A helical surface that mixes aromatic and aliphatic side chains with charged ones poses a double chemical problem. A binder must cover the hydrophobic groups closely, yet leave no charge cut off from water without a partner. Here the surface belongs to a ClbS/DfsB family four-helix bundle protein from Actinomycetes, possibly one domain of it, and the binder is a 119-residue nanobody.

Target sequence: MRSYESGTEFQAEITKRGSLFIGEFTDVPDDGWDRLIDGVDRTPRQMIAYQVGWMELLLGWEKDEQADKEVITPAPGFKWNQLGGLYESFYQRWNRKASTYC

Starting nanobody: QVQLVESGGGLVQAGGSLRLSCAASGITDSIALMGWYRQAPGKERELVAGITSSGRRTYYADSVKGRFTISRDNAKNTVYLQMNSLKPEDTAVYYCAALVLFGYRLFYWGQGTQVTVSS

Modelled complex:
């Protein structure tokens, strides 16, 4: 498991690895973005949303910790036994972002 | 892929201690968070303790604060749960869990280890 010396190093690594993962989806055809990935209960669009959602939470936890703020996990309004609802919130948020970028 | 293997469960008297271990294998550099969940019969699985990959943040359920300690050894890809002052209500199957970024499956579970605390 990897150790990080600073919050800046953690942010840079998460951003770099996240960009590499998102890049694996560059060849998805337009009609494939909403088809389930084999063996996974998510479409490519949902997988990006799912990945970005977790990345943003982890970076936010690190930022709040460094500012001596209370860190609410997994997220405000969600408990760890409510991950289905949390994932739906990721999908909804990304759909708004994706429509802006497209 | 990441595989998680728990060990260290067993039967212990109330007031006793156990140490659980969770060995991670596979693409372990992408693990961002590890933790322990437990599930008692007829209850929902609940978070017990968690530790970030940075090691700066730990999380504990209120019911275990002051009694349980989560720690990690990154060189061994292992996370530990030291459980002290055990109570009968701590009886459950304990699952190691990992949040792994940068793959199709982000949340991984071990098979679980039984902890039984007798009064």
């Amino acid at each position: 498991m990897r150790s990080y010396e600073s919050g800046t190093e953690f942010q840079a690594e998460i951003t770099k690895r996240g960009s590499l993962f998102i890049g694996e989806f560059t060849d998805v055809p337009d009609d494939g973005w909403d088809r389930l990935i084999d063996g996974v209960d998510r479409t490519p669009r949902q997988m990006i949303a799912y990945q970005v959602g977790w990345m943003e939470l982890l970076l936010g936890w690190e930022k709040d910790e460094q500012a001596d703020k209370e860190v609410i996990t997994p997220a405000p309004g969600f408990k760890w036994n409510q991950l289905g609802g949390l994932y739906e919130s990721f999908y909804q948020r990304w759909n708004r972002k994706a429509s802006t970028y497209c | 892929q990441v595989q998680l293997v728990e060990s260290g469960g067993g039967l212990v008297q109330a007031g006793g201690s156990l140490r659980l271990s969770c060995a991670a294998s596979g693409i372990t550099d992408s693990i961002a968070l590890m933790g322990w969940y437990r599930q008692a019969p007829g209850k929902e699985r609940e978070l017990v303790a968690g530790i970030t990959s940075s090691g700066r943040r730990t999380y504990y359920a209120d019911s275990v604060k002051g009694r349980f300690t989560i720690s990690r050894d990154n060189a061994k890809n292992t996370v530990y749960l030291q459980m002290n002052s055990l109570k009968p209500e701590d009886t459950a199957v304990y699952y190691c869990a990992a949040l792994v970024l940068f793959g199709y499956r982000l949340f991984y579970w071990g098979q679980g280890t039984q902890v039984t605390v007798s009064s």

Every structure and binding outcome below is predicted by computation, and none is measured. Residues are numbered sequentially along each chain, not by an antibody scheme. Each step mutates the incumbent, the best design so far, and is compared with it. The starting nanobody has no reliably predicted position on the target.

## Step 1: D29L and F102V

Binder Asp29 in CDR1 becomes leucine and Phe102 in CDR3 becomes valine; neither has assignable contacts beforehand. The pair ranks worse and is dropped. Placement remains uncertain, so contacts cannot explain the loss.

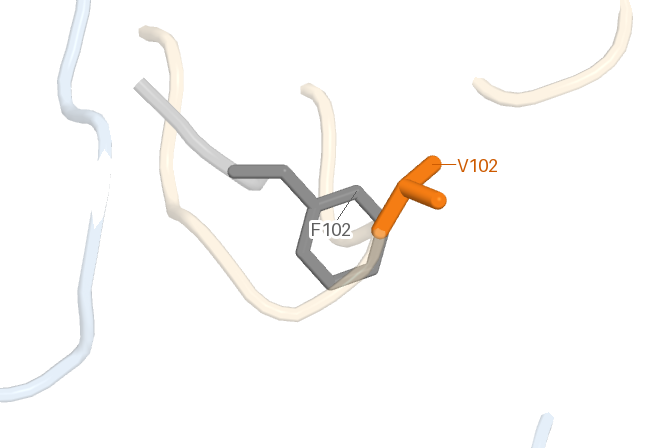
F102V, with the old binder laid onto the new pose and no target residue near enough to draw; close-ups show old side chains in gray, new ones in orange and target residues in blue. These views use one predicted model apiece and draw its polar contacts as dashes; the text counts only contacts that most of the models share.

## Step 2: L106V

Binder Leu106 in CDR3, also without known partners, shortens to valine. The ranking is essentially unchanged, and the start remains the incumbent. Exchanging one aliphatic side chain for another leaves the pose unresolved.

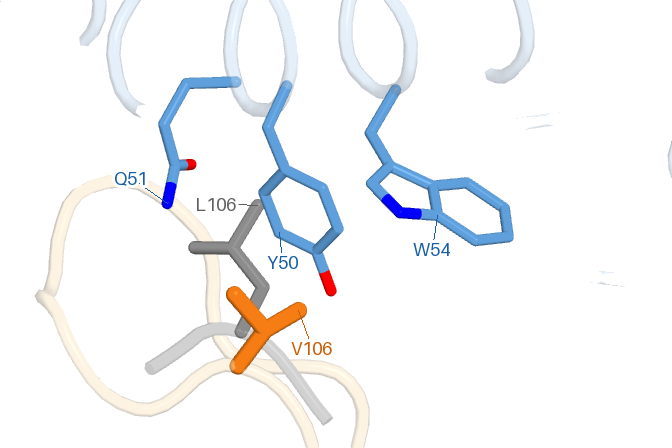
L106V with target Tyr50, Gln51 and Trp54.

## Step 3: R56V

Valine replaces binder Arg56 in CDR2, whose contacts are likewise undefined. Predicted affinity is lower, so arginine stays. The mutation removes a positive charge, but without a dependable pose the cause is unknown.

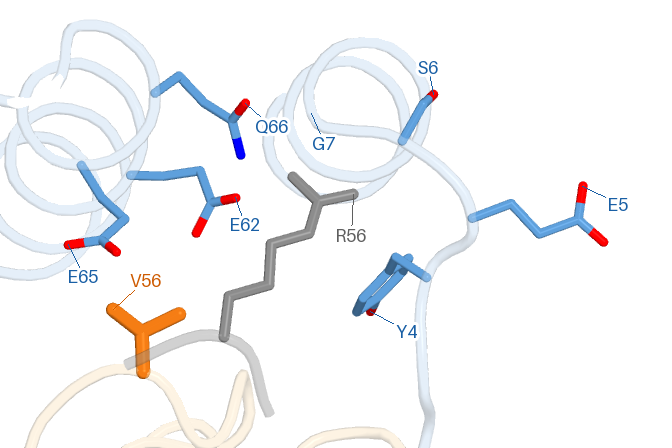
R56V with target Tyr4, Glu5, Glu62, Glu65 and Gln66.

## Step 4: L106D

Binder Leu106, still without an established contact, becomes aspartate. By the model, this design is far more likely to bind, and it becomes the incumbent. The nanobody now has a defined pose, with Asp106 forming a salt bridge to target Arg42. Since valine makes no difference here, the carboxylate probably supplies an anchor that aliphatic side chains cannot.

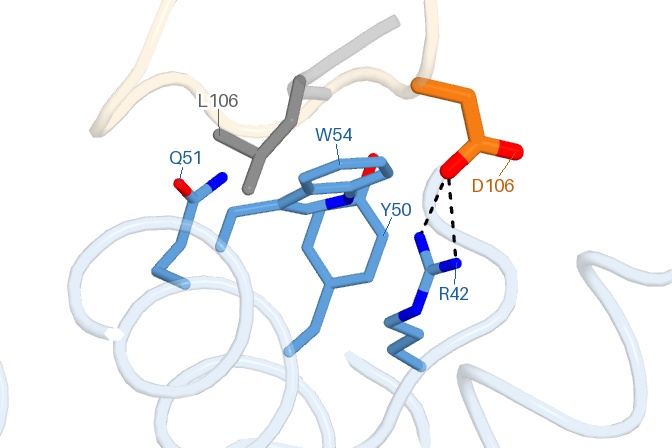
L106D with target Arg42, Tyr50, Gln51 and Trp54.

## Step 5: S54K and Y59Q

In CDR2, binder Ser54, which grazes target Phe10 and Glu62, becomes lysine, and Tyr59, which rests on target Trp80, becomes glutamine. The design ranks worse and is set aside. Lys54 pairs with target Glu62 and Gln59 hydrogen-bonds to target Thr73, but the packing of position 59 on Trp80 disappears, along with some CDR1 contacts. The polar gains may not repay the lost packing, although neither mutation is isolated.

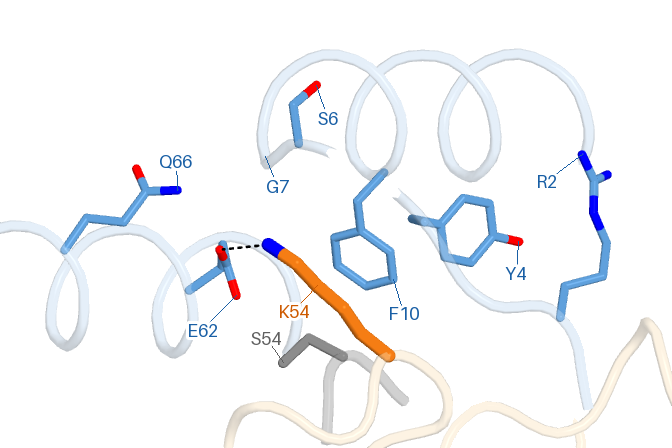
S54K with target Tyr4, Phe10, Glu62 and Gln66.

## Step 6: F102G

Binder Phe102 lies against target Ile14, Arg17, Gly18, Phe21, Gln51 and Met55, and its backbone hydrogen-bonds to Gln51. With glycine in its place, predicted affinity is higher, and the mutation is carried forward. Only the backbone bond remains at this position, while CDR1 shifts: binder Ile27 and Ile31 lose contacts, and Ser30 gains a hydrogen bond to target Arg17. Despite its extensive packing, the ring may have kept the loops from seating comfortably.

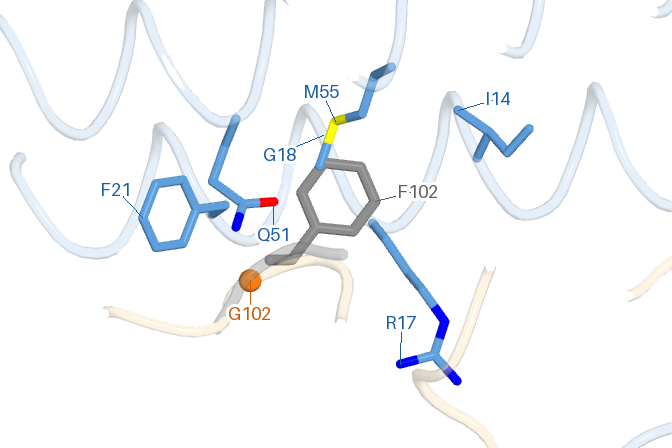
F102G with target Ile14, Arg17, Gly18, Phe21, Gln51 and Met55.

## Step 7: T52R and Y59H

Binder Thr52, which touches target Trp61, becomes arginine, and Tyr59, now against target Thr73 and Trp80, becomes histidine. The pair ranks better and joins the incumbent. Arg52 keeps the Trp61 contact and forms salt bridges with target Glu62 and Glu65, while His59 both packs against Trp80 and hydrogen-bonds to it. Arginine's long stem and charged tip plausibly suit an aromatic residue bordered by acids, but this step cannot divide the credit.

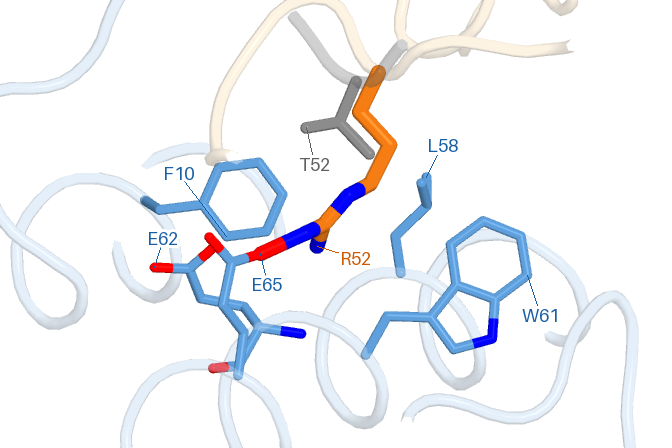
T52R with target Leu58, Trp61, Glu62 and Glu65.

## Step 8: G102A

Binder Gly102, which meets target Gln51 through its backbone, gains a methyl group. Predicted affinity is much lower, and glycine is retained. Ala102 keeps the hydrogen bond and touches target Phe21, but binder Tyr104 loses its packing on target Ile37 and Val40. Even this small side chain appears to displace the loop, or to restrict a backbone shape that glycine allows.

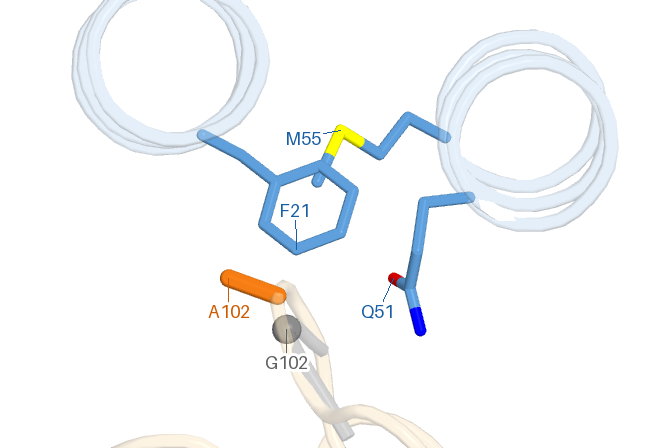
G102A with target Phe21, Gln51 and Met55.

## Step 9: A32N and Y104W

Asparagine replaces binder Ala32, which sits on target Leu58. Tryptophan replaces binder Tyr104, which packs among target Phe21, Phe25, Ile37, Val40 and Met47 and hydrogen-bonds to Glu24. The result ranks far worse and is discarded. Asn32 trades Leu58 for a hydrogen bond to target Arg17, while binder Ser30 loses its own bond to that residue. Trp104 keeps most of the packing but loses Val40 and Glu24. Either mutation could be responsible.

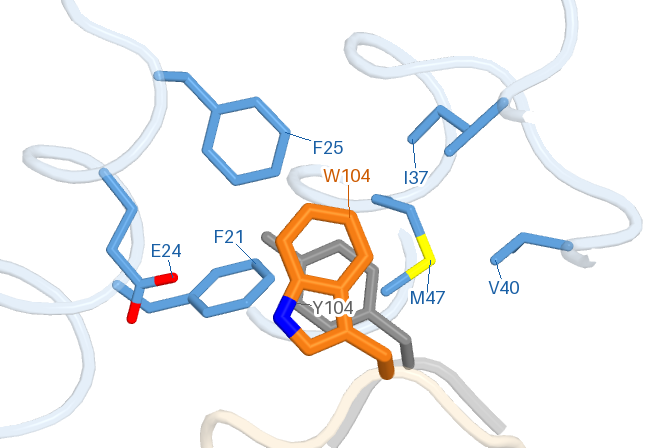
Y104W with target Phe21, Glu24, Phe25, Ile37, Val40 and Met47.

## Step 10: S54T

Binder Ser54, now in contact with target Tyr4, becomes threonine. The model finds binding less likely, so serine stays. Thr54 adds packing on target Phe10, and binder Asp106 gains hydrogen bonds to target Tyr50 and Tyr87, but binder His59 loses its bond to target Trp80. The branched side chain may nudge CDR2, though the contacts give no clear explanation.

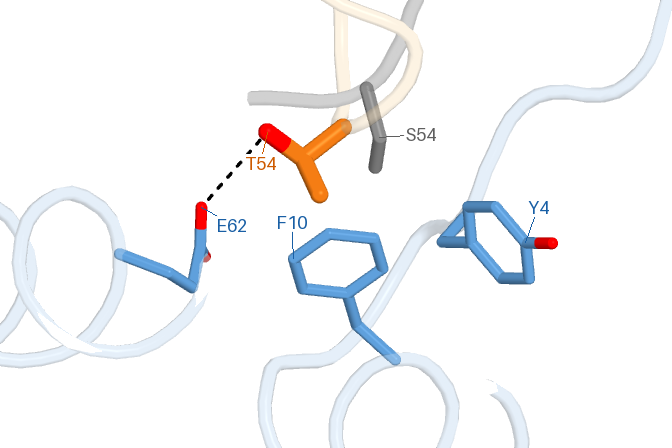
S54T with target Tyr4, Phe10 and Glu62.

## Step 11: F107W

Binder Phe107 in CDR3, packed against target Trp54 and Leu83, is enlarged to tryptophan. This ranks worse and is not kept. The indole retains Trp54, reaches target Trp80 and hydrogen-bonds to target Tyr87, but leaves Leu83. The smaller ring probably fits this hydrophobic patch better.

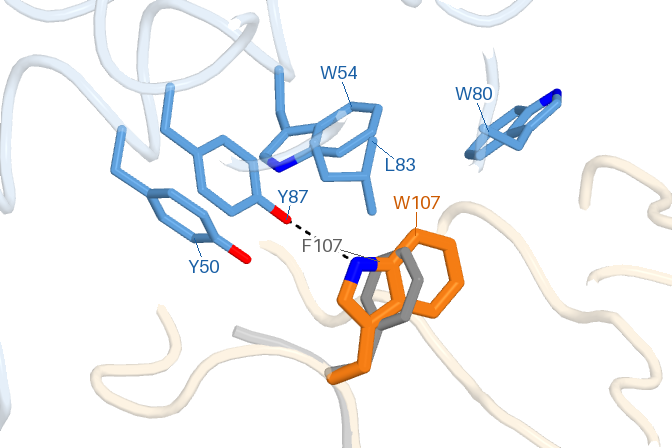
F107W with target Trp54, Trp80, Leu83 and Tyr87.

## Step 12: D106E

Binder Asp106 forms the salt bridge to target Arg42 and a backbone hydrogen bond to target Tyr50. Lengthening it to glutamate makes predicted affinity far lower, and the incumbent stands. Glu106 keeps the backbone bond, packs on target Tyr50 and Tyr87 and hydrogen-bonds to the latter, but no longer pairs with Arg42. Negative charge alone is apparently insufficient: the extra methylene seems to misplace the carboxylate.

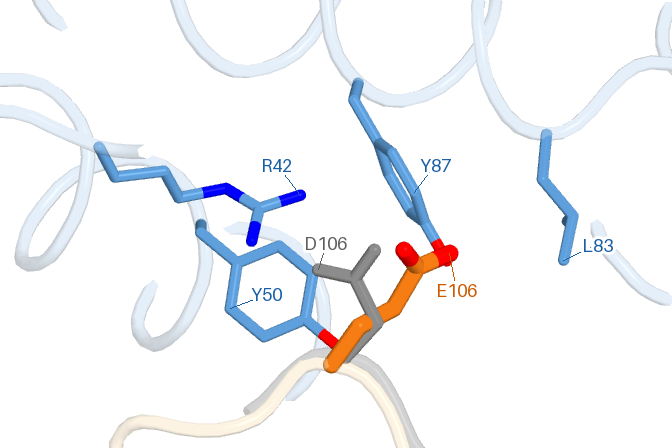
D106E with target Arg42, Tyr50, Leu83 and Tyr87.

## Step 13: R52H

Histidine replaces binder Arg52, which lies on target Trp61 and pairs with Glu62 and Glu65. Binding becomes much less likely in the model, so arginine is kept. His52 preserves the packing but, being shorter and mostly neutral, forms no salt bridge. This single mutation supports a role for Arg52's charge and reach, without showing what His59 contributes in step 7.

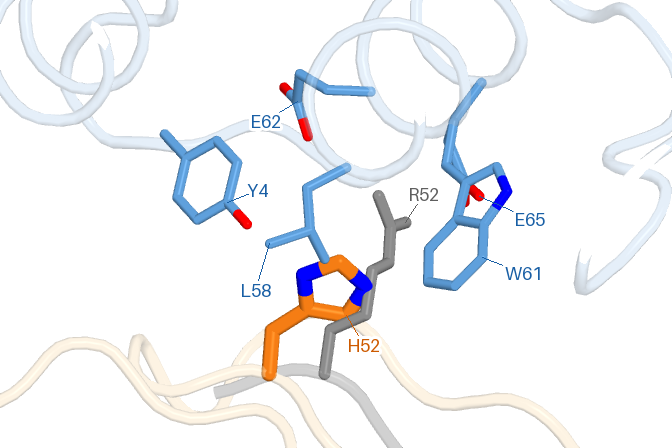
R52H with target Leu58, Trp61, Glu62 and Glu65.

## Step 14: G102L

Binder Gly102, with its backbone bond to target Gln51, becomes leucine. The design ranks far worse, and glycine remains. Leu102 keeps that bond and packs on target Arg17 and Phe21, while binder Ser30 loses its hydrogen bond to Arg17. Phenylalanine, alanine and leucine all trail glycine, suggesting that a side chain here costs more than its packing returns.

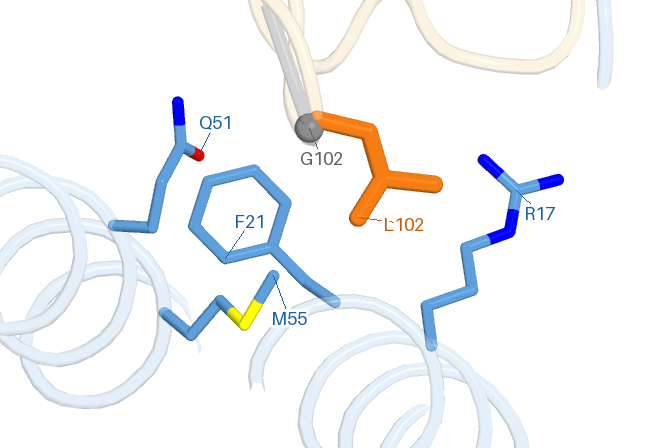
G102L with target Arg17, Phe21, Gln51 and Met55.

## Step 15: L99I

Binder Leu99 in CDR3, resting on target Trp54, changes to its isomer isoleucine. Predicted affinity is sharply lower, and the mutation is dropped. Ile99 still touches Trp54, but binder Phe107 no longer does, and some CDR1 contacts vanish. Branching closer to the backbone may disturb the way these hydrophobic residues share the tryptophan.

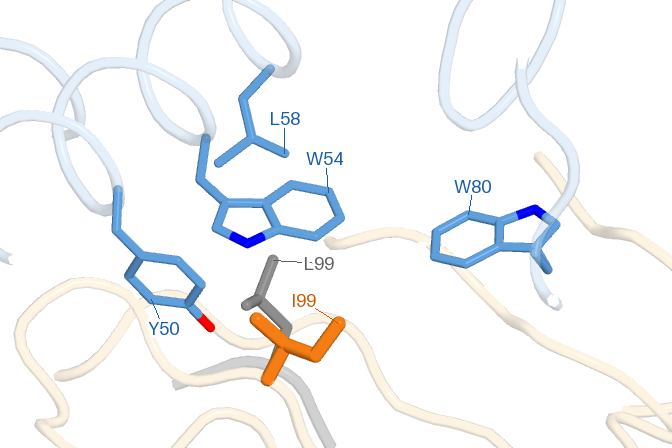
L99I with target Tyr50, Trp54, Leu58 and Trp80.

## Step 16: G55K

Binder Gly55 in CDR2, which only skims target Glu62 and Glu65, becomes lysine. The variant ranks worse, leaving the incumbent in place. Lys55 forms a salt bridge with Glu62, but binder Ser54 leaves target Tyr4, binder Arg56 loses its backbone bond to Glu65, and binder Arg57 switches from target Asp68 to Glu65. The added charge pair seems to come at the cost of the loop's existing arrangement.

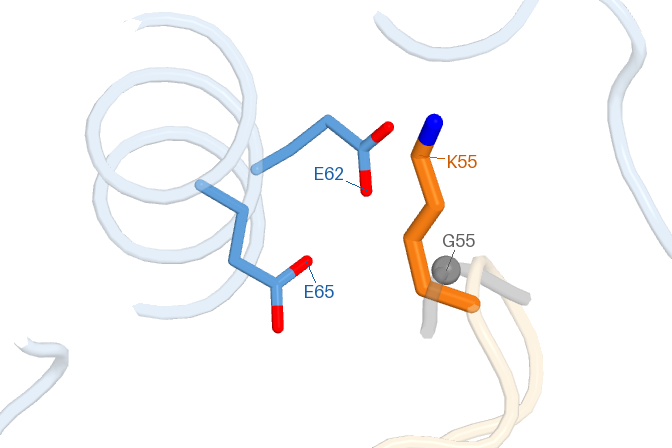
G55K with target Glu62 and Glu65.

## Step 17: I31V and G103R

Binder Ile31, which packs on target Met1, shortens to valine, and binder Gly103, whose backbone hydrogen-bonds to target Gln51, becomes arginine. By the model, binding is far less likely, and neither is kept. Val31 has no stable target contact, and Arg103 makes only the existing backbone bond. Binder Asp29 gains a salt bridge to target Arg2 but also approaches the like-charged target Glu13. Lost packing, repulsion or an unpaired arginine could each contribute.

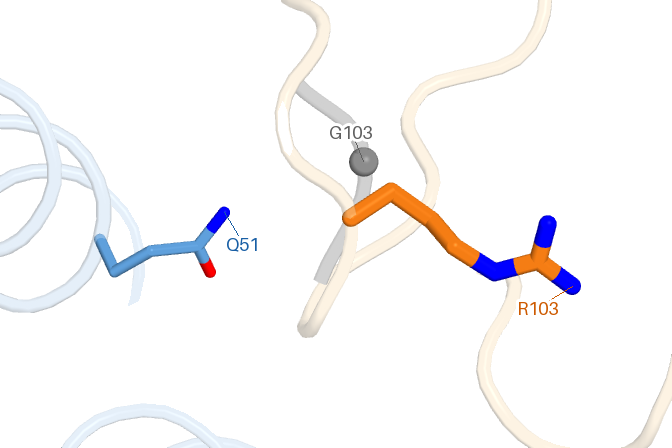
G103R with target Gln51.

## Step 18: L101M

Methionine replaces binder Leu101, which contacts target Arg17 and Met55. The design ranks far worse and is set aside. Met101 keeps Arg17 but exchanges Met55 for target Ile14. Leucine's branched shape may fill this space better, though so modest a contact change hardly explains the size of the loss.

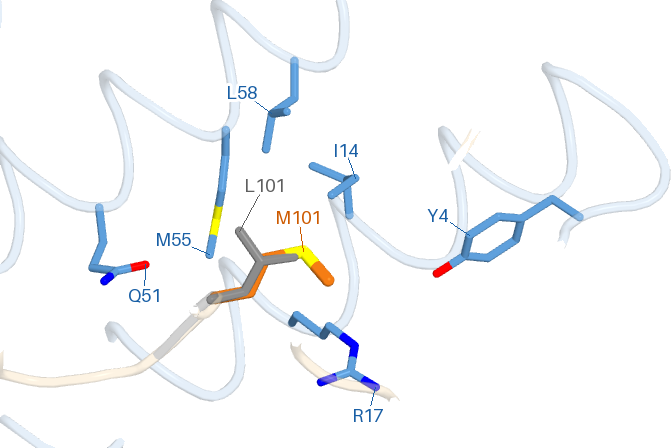
L101M with target Ile14, Arg17, Gln51 and Met55.

## Step 19: Y104R

Binder Tyr104, set in its hydrophobic cluster and hydrogen-bonded to target Glu24, becomes arginine. Predicted affinity is lower, so tyrosine stays. Arg104 forms a salt bridge with Glu24 and still touches target Phe25 and Met47, but loses Phe21, Ile37 and Val40. The ion pair apparently does not replace the ring's packing. Tyrosine alone, of the residues tried here, serves both the whole cluster and the acid.

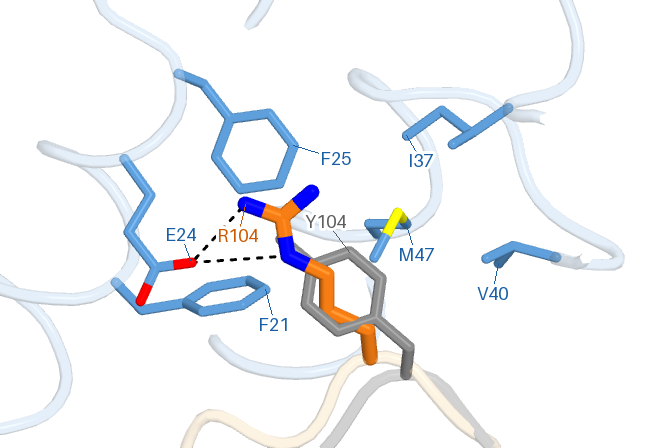
Y104R with target Phe21, Glu24, Phe25, Ile37, Val40 and Met47.

## The resulting design and what the target favors

The best design is the incumbent from step 7, carrying T52R, Y59H, F102G and L106D. It ranks far better than the start, and its interface is predicted with confidence.

Final nanobody: QVQLVESGGGLVQAGGSLRLSCAASGITDSIALMGWYRQAPGKERELVAGIRSSGRRTHYADSVKGRFTISRDNAKNTVYLQMNSLKPEDTAVYYCAALVLGGYRDFYWGQGTQVTVSS

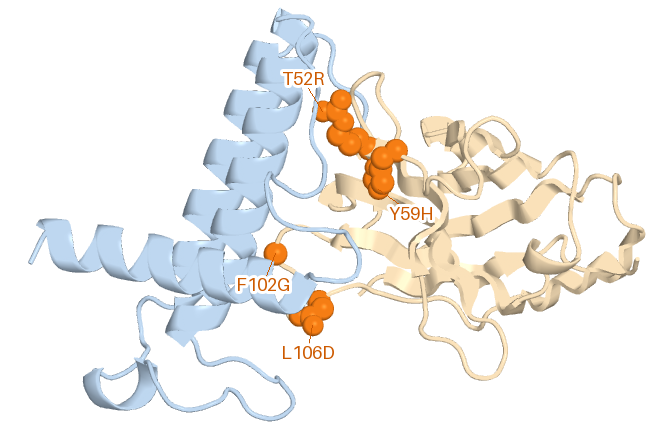
The whole final complex, with the target in pale blue, the binder in pale orange and side chains that differ from the start as orange spheres.

The predictions favor charges of the right reach on either side of a hydrophobic center. Binder position 106 prefers aspartate, paired with target Arg42, and position 52 prefers arginine, lying on target Trp61 and reaching Glu62 and Glu65. Binder Arg56 and Arg57 also meet this acidic region, and His59 engages target Trp80, although its separate value is untested.

In CDR3, the model favors Leu99 and Phe107 against target Trp54, Leu101 against target Met55, and Tyr104 in the cluster around target Phe21 and Phe25, hydrogen-bonded to Glu24. The backbone of binder Val100, Gly102 and Gly103 bonds to target Gln51, and position 102 does best with no side chain. In CDR2, the small Ser54 and Gly55 are preferred to the replacements tried.

The predictions argue against bulk at position 102, a larger ring at 107 and extra lysines beside target Glu62. Seemingly conservative exchanges at 99, 101 and 106 are also strongly disfavored. On this surface, a new contact is often a poor trade when it displaces those already in place.